# Designing a minibinder for UPF0111 protein HI_1603

The target is UPF0111 protein HI_1603 from Haemophilus influenzae.

Target sequence: MAMNNILGLFAHSPLKPLQKHSEKVTECSDLLIPFFQTTFSKNWEQAEEKRLEISQCEREADSLKREIRLKLPRGLFLPIDRTDLLELVTQQDKLANYAKDIAGRMIGRQFGIPEEMQEEFLHYVKRSLDAIHQAHRVIEEMDKLLETGFKGRELKLVNDMIQELDSIEDDTDQMQIKLRKMLYTIESRYNPIDVMFLYKIIEWVGVLADQAQRVGSRIELMLARS

Starting binder sequence: SRRRRRRARWENAGNLGTPEDILLELYDLLDDMEDDGVSVDEMKEELADFFVFLKNNPSARAVLQDSPETLEELLDIVEDYIEIFAQ

Backbone model:
């Protein structure tokens, strides 16, 4: 069945391929926790091993994105538009790309997070990953929306979940400010290039939460049109 | 320039000998244009150049001659992304 490849990928749930991609993206970003922990101990060999795991995971997410793009239903419209599916998978995939880039840039410098900041920095990374996990939960819940026709209590539940994502991103903005203040108070003790790098790392981790919020906002726009 | 860098990438693409290769190259170009904040008008110009390149590339030309469905899908993707960029 030539149509069967398209229908097979999307047949039982039009969101299943997107949900599988989101799961892989979440897995990829979660590896940042053990990655940063190896950098705290300055074990750059183990950090490189974790970077390679993140890179492999990102390639797997990319493969899933490409499969969705190549098998996108041509003349068949789901309750979700073709452009919505394309945009959503594209925005989700950026999370995996950013996780890979963060690890690669960190390895390239081999400068560890100052000990004074490590606890707060790890909390910041974990909270940024909470945003990604929340975006994933929204994607998982959308099956119920399809069952109910994008209406009523289920629509409100999903919109409330998207608002929680906004709250998580607000938290990461505050943690970012706190980390920058901490860095400012100690920065004279470090090489200026390393200090600039630390400010960039703080920024790059914040992009994870920002991008997760962007995924949620895209879903919110999709729901507003139905 | 970013436009020159994007053009160099697809001009130097390896084998474009399958429908999948061609479709994925288009998606890669579109991803790059979105990341770079390209306007709809510039996107249309670059896509016109990309299609001229495909017609002149022996491998891609052969695929498009053998598969009208591939050309139709390329055009559908372009139409999708014109809508996306216009948002």
């Amino acid at each position: 069945m030539a149509m069967n490849n398209i229908l097979g990928l999307f047949a039982h749930s039009p969101l299943k391929p997107l949900q599988k991609h989101s799961e892989k993206v979440t897995e990829c970003s979660d590896l940042l926790i053990p990655f940063f922990q190896t950098t705290f101990s300055k074990n750059w060999e183990q950090a490189e091993e974790k970077r390679l795991e993140i890179s492999q995971c990102e390639r797997e997410a990319d493969s899933l994105k490409r499969e969705i793009r190549l098998k996108l239903p041509r003349g068949l419209f789901l309750p979700i538009d073709r452009t919505d599916l394309l945009e959503l998978v594209t925005q989700q995939d950026k999370l995996a790309n950013y996780a890979k880039d963060i690890a690669g840039r960190m390895i390239g410098r081999q400068f560890g997070i100052p000990e004074e900041m490590q606890e707060e920095f790890l909390h910041y990374v974990k909270r940024s990953l909470d945003a990604i996990h929340q975006a994933h939960r929204v994607i998982e819940e959308m099956d119920k929306l399809l069952e109910t026709g994008f209406k009523g209590r289920e629509l409100k539940l999903v919109n409330d979940m998207i608002q929680e994502l906004d709250s998580i991103e607000d938290d990461t903005d505050q943690m970012q400010i706190k980390l920058r203040k901490m860095l400012y108070t100690i920065e004279s003790r470090y090489n200026p290039i390393d200090v600039m790098f630390l400010y960039k790392i703080i920024e790059w981790v914040g992009v994870l939460a920002d991008q997760a919020q962007r995924v949620g906002s895209r879903i919110e726009l999709m729901l507003a049109r139905s | 320039s970013r436009r020159r860098r994007r053009r160099a990438r697809w001009e130097n693409a390896g084998n474009l000998g399958t429908p999948e290769d061609i479709l994925l190259e288009l998606y890669d170009l579109l991803d790059d244009m979105e990341d770079d904040g390209v306007s709809v008008d510039e996107m249309k110009e670059e896509l016109a150049d990309f299609f001229v390149f495909l017609k002149n590339n022996p491998s891609a030309r052969a695929v498009l001659q053998d598969s009208p469905e591939t050309l139709e899908e390329l055009l559908d993707i372009v139409e999708d992304y014109i809508e996306i960029f216009a948002q």

All structures and binding effects described here are computed predictions, not experimental measurements.

## 1. Glu73Asp

Binder Glu73 forms salt bridges with target Arg74 and Arg82. How is the Glu73Asp mutant predicted to fare against the starting design, our first parent sequence?

Result: About equally, so the parent stays. Asp73 keeps the bridge to target Arg74, loses Arg82 and touches Pro73. Neighbouring salt bridges rearrange, suggesting that this charged network has some slack.

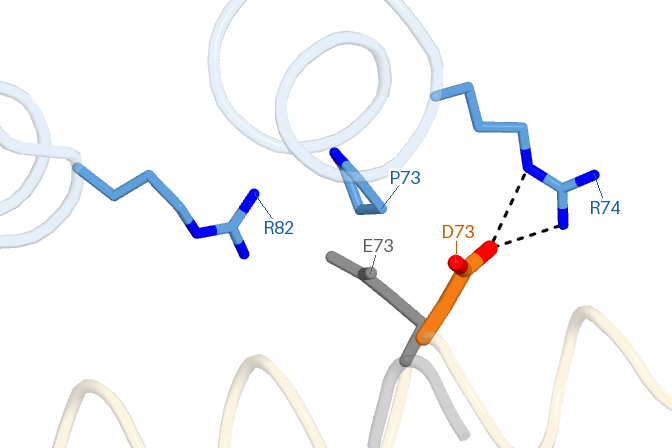
Glu73Asp, with the old side chain gray, the new one orange and target Pro73, Arg74 and Arg82 blue. Dashes in these pictures mark polar contacts in a single prediction; a bond that most other predictions lack is treated as absent in the text.

## 2. Tyr81Glu

Binder Tyr81 only grazes target Arg69, Leu86 and Thr90. Does Tyr81Glu improve predicted binding?

Result: No, it is a large regression, and the binder cannot be placed reliably. The tyrosine's light contacts do not explain this, though a charge near the hydrophobic target Leu86 may be costly.

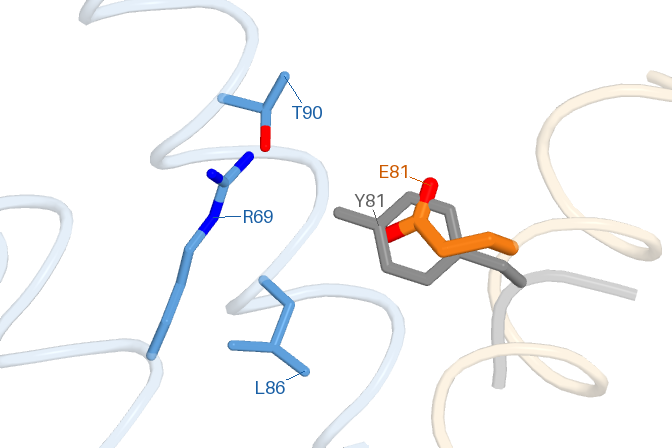
Tyr81Glu with target Arg69, Leu86 and Thr90.

## 3. Leu23Met/Glu73Gln

Binder Leu23 rests against target Leu70, while binder Glu73 pairs with target Arg74 and Arg82. Does Leu23Met/Glu73Gln leave modelled binding better or worse?

Result: Better, and this mutant becomes the parent sequence. Met23 still meets target Leu70, Gln73 has no lasting partner, and binder Tyr27 and Tyr81 gain hydrogen bonds to target Arg69. Flexible methionine may help the helices settle, but either substitution could be responsible.

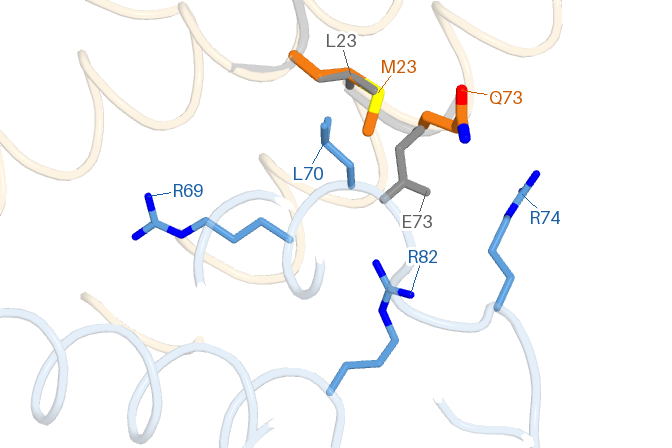
Leu23Met/Glu73Gln with target Arg69, Leu70, Arg74 and Arg82.

## 4. Glu34Gln/Glu83Lys

Binder Glu34 lies near another negative charge, target Glu87, and binder Glu83 touches target Thr83. Does Glu34Gln/Glu83Lys raise predicted binding?

Result: It does, slightly, and both substitutions carry forward. Gln34 hydrogen-bonds to target Glu87, and Lys83 keeps the threonine contact. Relief of repulsion is a plausible reason, although the two effects are not separated.

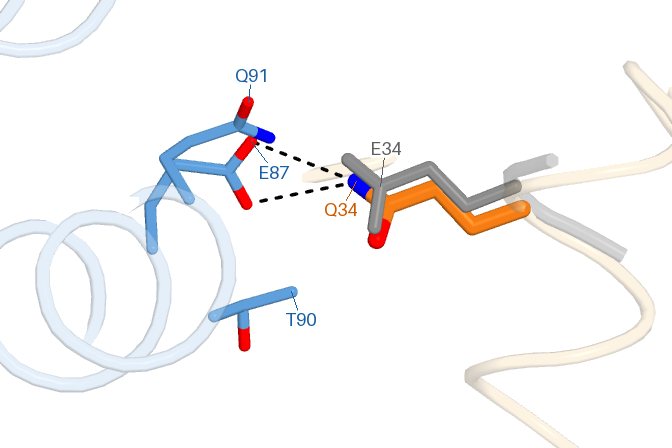
Glu34Gln with target Glu87, Thr90 and Gln91.

## 5. Gln34Phe/Asn57Asp

Binder Gln34 hydrogen-bonds to target Glu87, while Asn57, in a binder loop, has no consistent target contact. How is Gln34Phe/Asn57Asp expected to fare?

Result: Worse. Neither new residue engages the target steadily, and contacts along binder helix 5 rearrange. Phenylalanine cannot replace the hydrogen bond, which may explain the decline, though Asp57 could contribute.

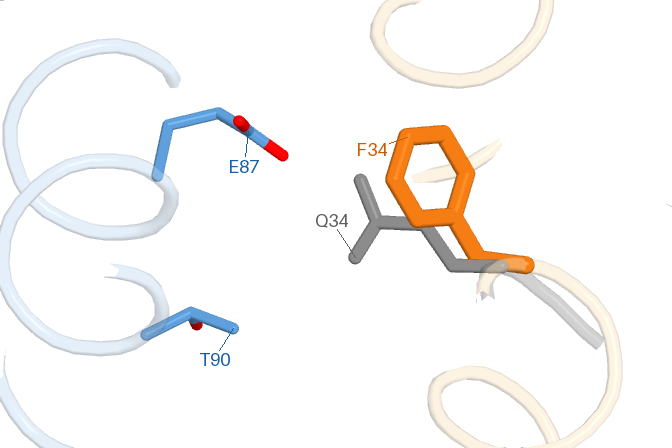
Gln34Phe with target Glu87 and Thr90.

## 6. Asp76Gln

Asp76, on binder helix 5, lies against target Arg74 in a salt bridge. Is Asp76Gln a predicted improvement?

Result: Yes, and it becomes the parent sequence. Gln76 nestles against target Pro73 and Arg82. Binder Glu20 picks up target Arg74, and binder Met23 reaches target Pro73. The longer side chain seems to allow a better fit around this target loop.

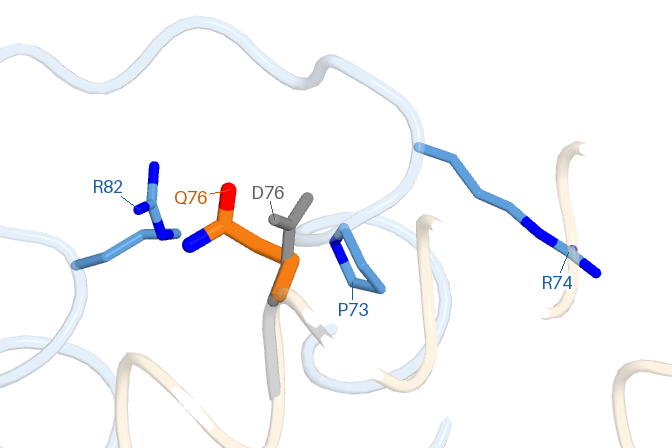
Asp76Gln with target Pro73, Arg74 and Arg82.

## 7. Asp31Tyr/Gln73Phe

Binder Asp31 forms a salt bridge with target Arg69. Binder Gln73 now touches target Pro73 and hydrogen-bonds to Arg74 beside it. Is computed binding better or worse with Asp31Tyr/Gln73Phe?

Result: Far worse. Tyr31 trades the bridge for contact with target Thr90 and Lys94, and binder Asp35 loses its bridge to that lysine. Phe73 stays against the loop without a hydrogen bond. Aromatic packing apparently cannot repay the polar losses, though neither substitution can be singled out.

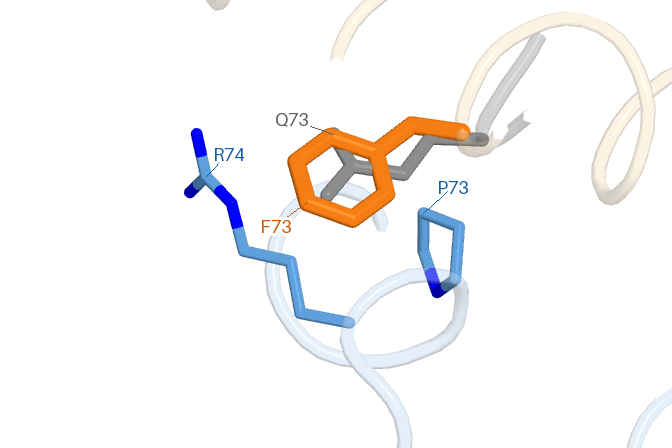
Gln73Phe with target Pro73 and Arg74.

## 8. Tyr27Asp

Tyr27, on binder helix 2, lies against target Arg69 and Leu86 and hydrogen-bonds to that arginine's backbone. Does Tyr27Asp raise predicted binding?

Result: It doesn't; it lowers it sharply. Asp27 forms salt bridges with target Arg66 and Arg69, but the binder shifts and its Glu20 loses target Leu70 and Arg74. Extra charge pairs seem a poor replacement for the ring's shape and reach.

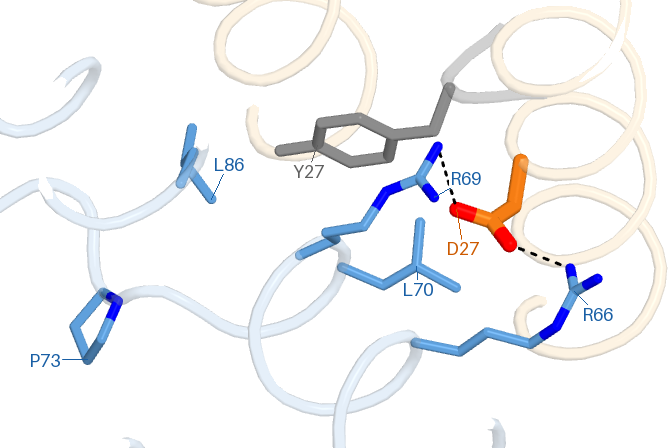
Tyr27Asp with target Arg66, Arg69, Leu70, Pro73 and Leu86.

## 9. Tyr27Glu/Ile84Thr

Binder Tyr27 spans target Arg69 and Leu86, while binder Ile84 contacts target Thr83, Leu86 and Glu87. How does Tyr27Glu/Ile84Thr fare in the prediction?

Result: Far worse, with no dependable placement from which to read contacts. Both substitutions remove hydrophobic bulk that covers target Leu86, a possible shared cause.

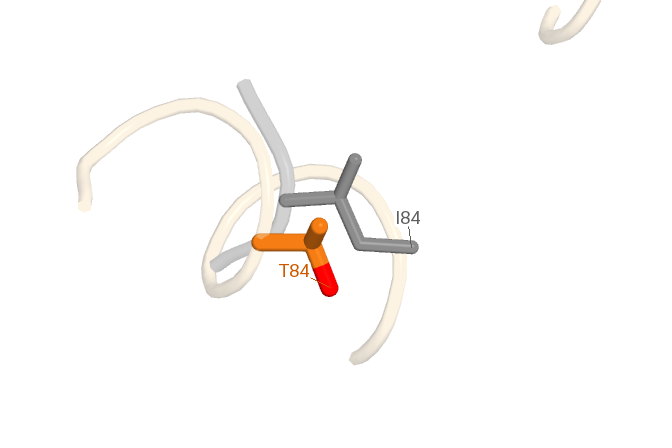
Ile84Thr, with the old binder overlaid on the new pose and no target residue close enough to draw.

## 10. Met23Leu/Gln76Asp

Binder Met23 touches target Leu70 and Pro73, and binder Gln76 touches target Pro73 and Arg82. Does restoring the starting residues with Met23Leu/Gln76Asp improve modelled binding?

Result: No, it is a regression. Leu23 reaches only target Leu70, and Asp76 regains target Arg74 as binder Glu20 loses it. Reduced packing around target Pro73 probably matters, in keeping with mutant 6.

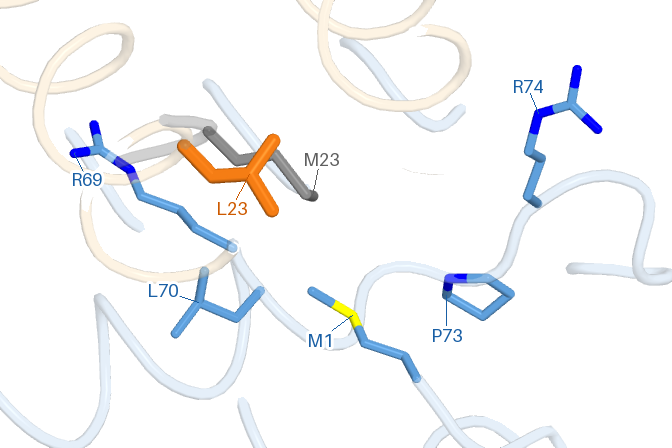
Met23Leu with target Met1, Arg69, Leu70, Pro73 and Arg74.

## 11. Gln34Arg/Arg61Lys

Binder Gln34 hydrogen-bonds to target Glu87, while Arg61, on binder helix 4, has no regular target partner. Does Gln34Arg/Arg61Lys make predicted binding better or worse?

Result: Neither; it looks about equal, and the parent stays. Arg34 forms a salt bridge with target Glu87 but approaches target Arg218, so attraction and repulsion may cancel. Lys61 remains uninvolved.

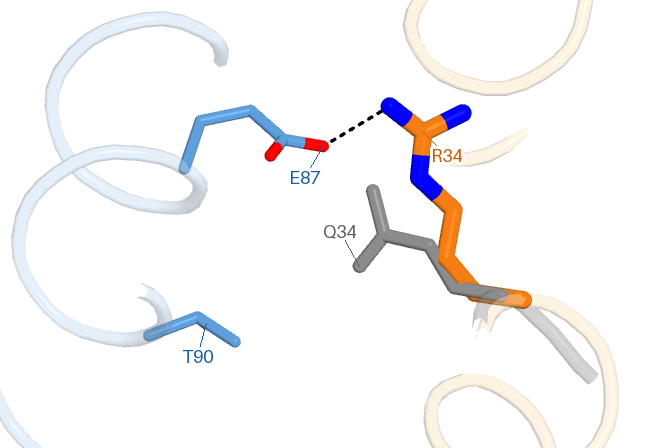
Gln34Arg with target Glu87 and Thr90.

## 12. Tyr81Ser

In the parent sequence, binder Tyr81 leans on target Leu86. Is Tyr81Ser expected to raise binding?

Result: No, it is expected to lower it. Ser81 makes no lasting contact, and binder Gln34 and Asp35 lose their bonds to the target. Since glutamate also does poorly here, the ring itself probably matters.

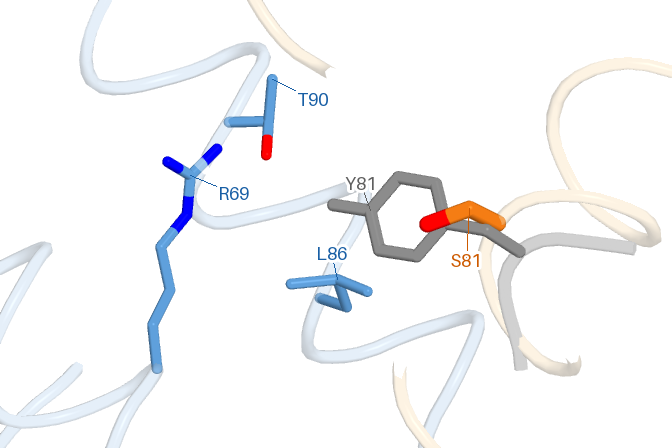
Tyr81Ser with target Arg69, Leu86 and Thr90.

## 13. Arg2Lys/Gln76Glu

Binder Arg2 makes no stable target contact, while binder Gln76 meets target Pro73 and Arg82. How does Arg2Lys/Gln76Glu compare with the parent in predicted binding?

Result: It is about equal and is not kept. Lys2 stays uninvolved, and Glu76 pairs with target Arg74, which binder Glu20 releases. Glutamate is tolerated where aspartate fares worse, so length may matter more than charge.

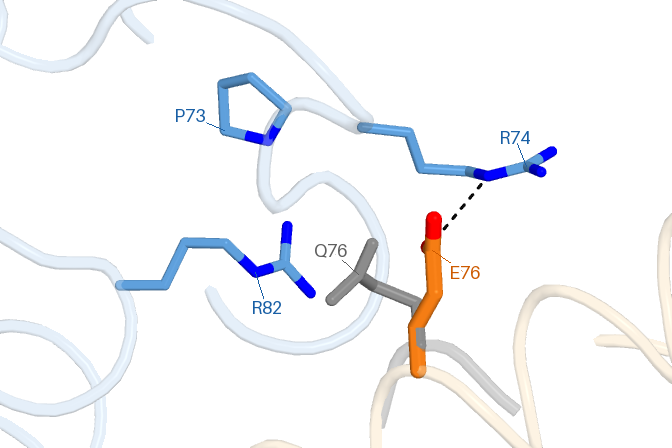
Gln76Glu with target Pro73, Arg74 and Arg82.

## 14. Gln76Tyr/Ile84Arg

Binder Gln76 contacts target Pro73 and Arg82, and binder Ile84 sits against target Thr83, Leu86 and Glu87. Does Gln76Tyr/Ile84Arg improve computed binding?

Result: No, it is a large regression. Tyr76 lies against target Arg74 and Arg82. Arg84 gains a salt bridge to target Glu87 and a hydrogen bond to target Thr90, but nears the positive target Arg69. Repulsion, or extra bulk at either position, may outweigh those gains.

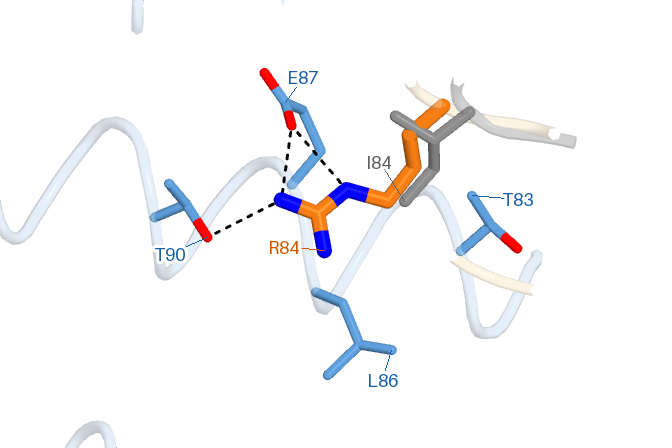
Ile84Arg with target Thr83, Leu86, Glu87 and Thr90.

## 15. Met43Leu/Glu79Ala

Binder Met43 and Glu79, on helices 3 and 5, have no steady target partners. Does Met43Leu/Glu79Ala leave predicted binding better or worse?

Result: Neither; it looks about equal, and the parent stays. The new residues also miss the target, which probably explains why little changes.

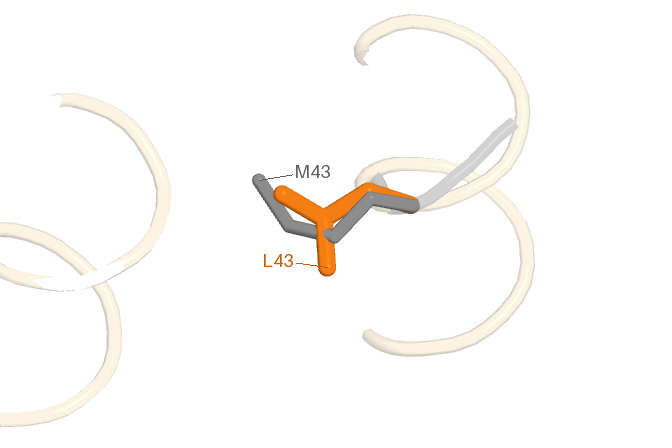
Met43Leu, with no target residue close enough to draw.

## What the target wants

The best design is mutant 6, carrying Leu23Met/Glu34Gln/Glu73Gln/Asp76Gln/Glu83Lys. It is predicted to bind far better than the start, with a confidently modelled interface.

Final sequence: SRRRRRRARWENAGNLGTPEDIMLELYDLLDDMQDDGVSVDEMKEELADFFVFLKNNPSARAVLQDSPETLEQLLQIVEDYIKIFAQ

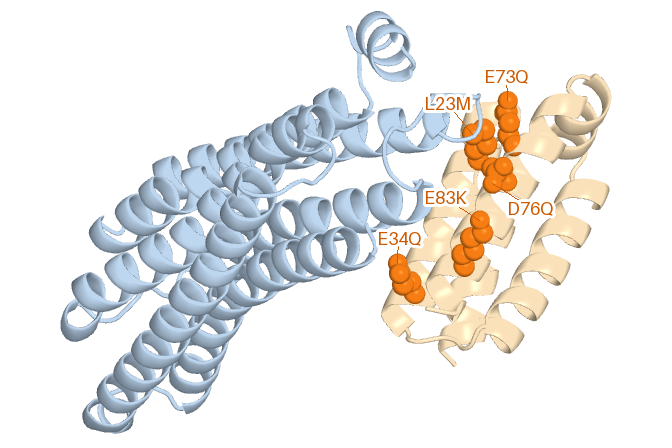
The final complex, with the target pale blue, the binder pale orange and side chains that differ from the start as orange spheres.

The predictions favor hydrophobic contacts from binder helices 2 and 5: Tyr27, Tyr81 and Ile84 around target Leu86, and Met23 and Leu24 against target Leu70. Beside the target's Pro73 loop, they favor glutamine over aspartate at binder position 76, with glutamate tolerated. Glutamine also suits binder positions 34 and 73, although that evidence, like the evidence for Met23 and Lys83, comes from paired substitutions.

Around this core, the favored design pairs binder Glu20, Asp31, Asp35 and Asp80 with target Arg74, Arg69, Lys94 and Arg82, respectively. The predictions argue against small or acidic replacements for the two tyrosines. Less directly, they disfavor aromatic rings at binder positions 31, 34, 73 and 76, and threonine or arginine at 84. Overall, they favor preserving close packing over adding salt bridges.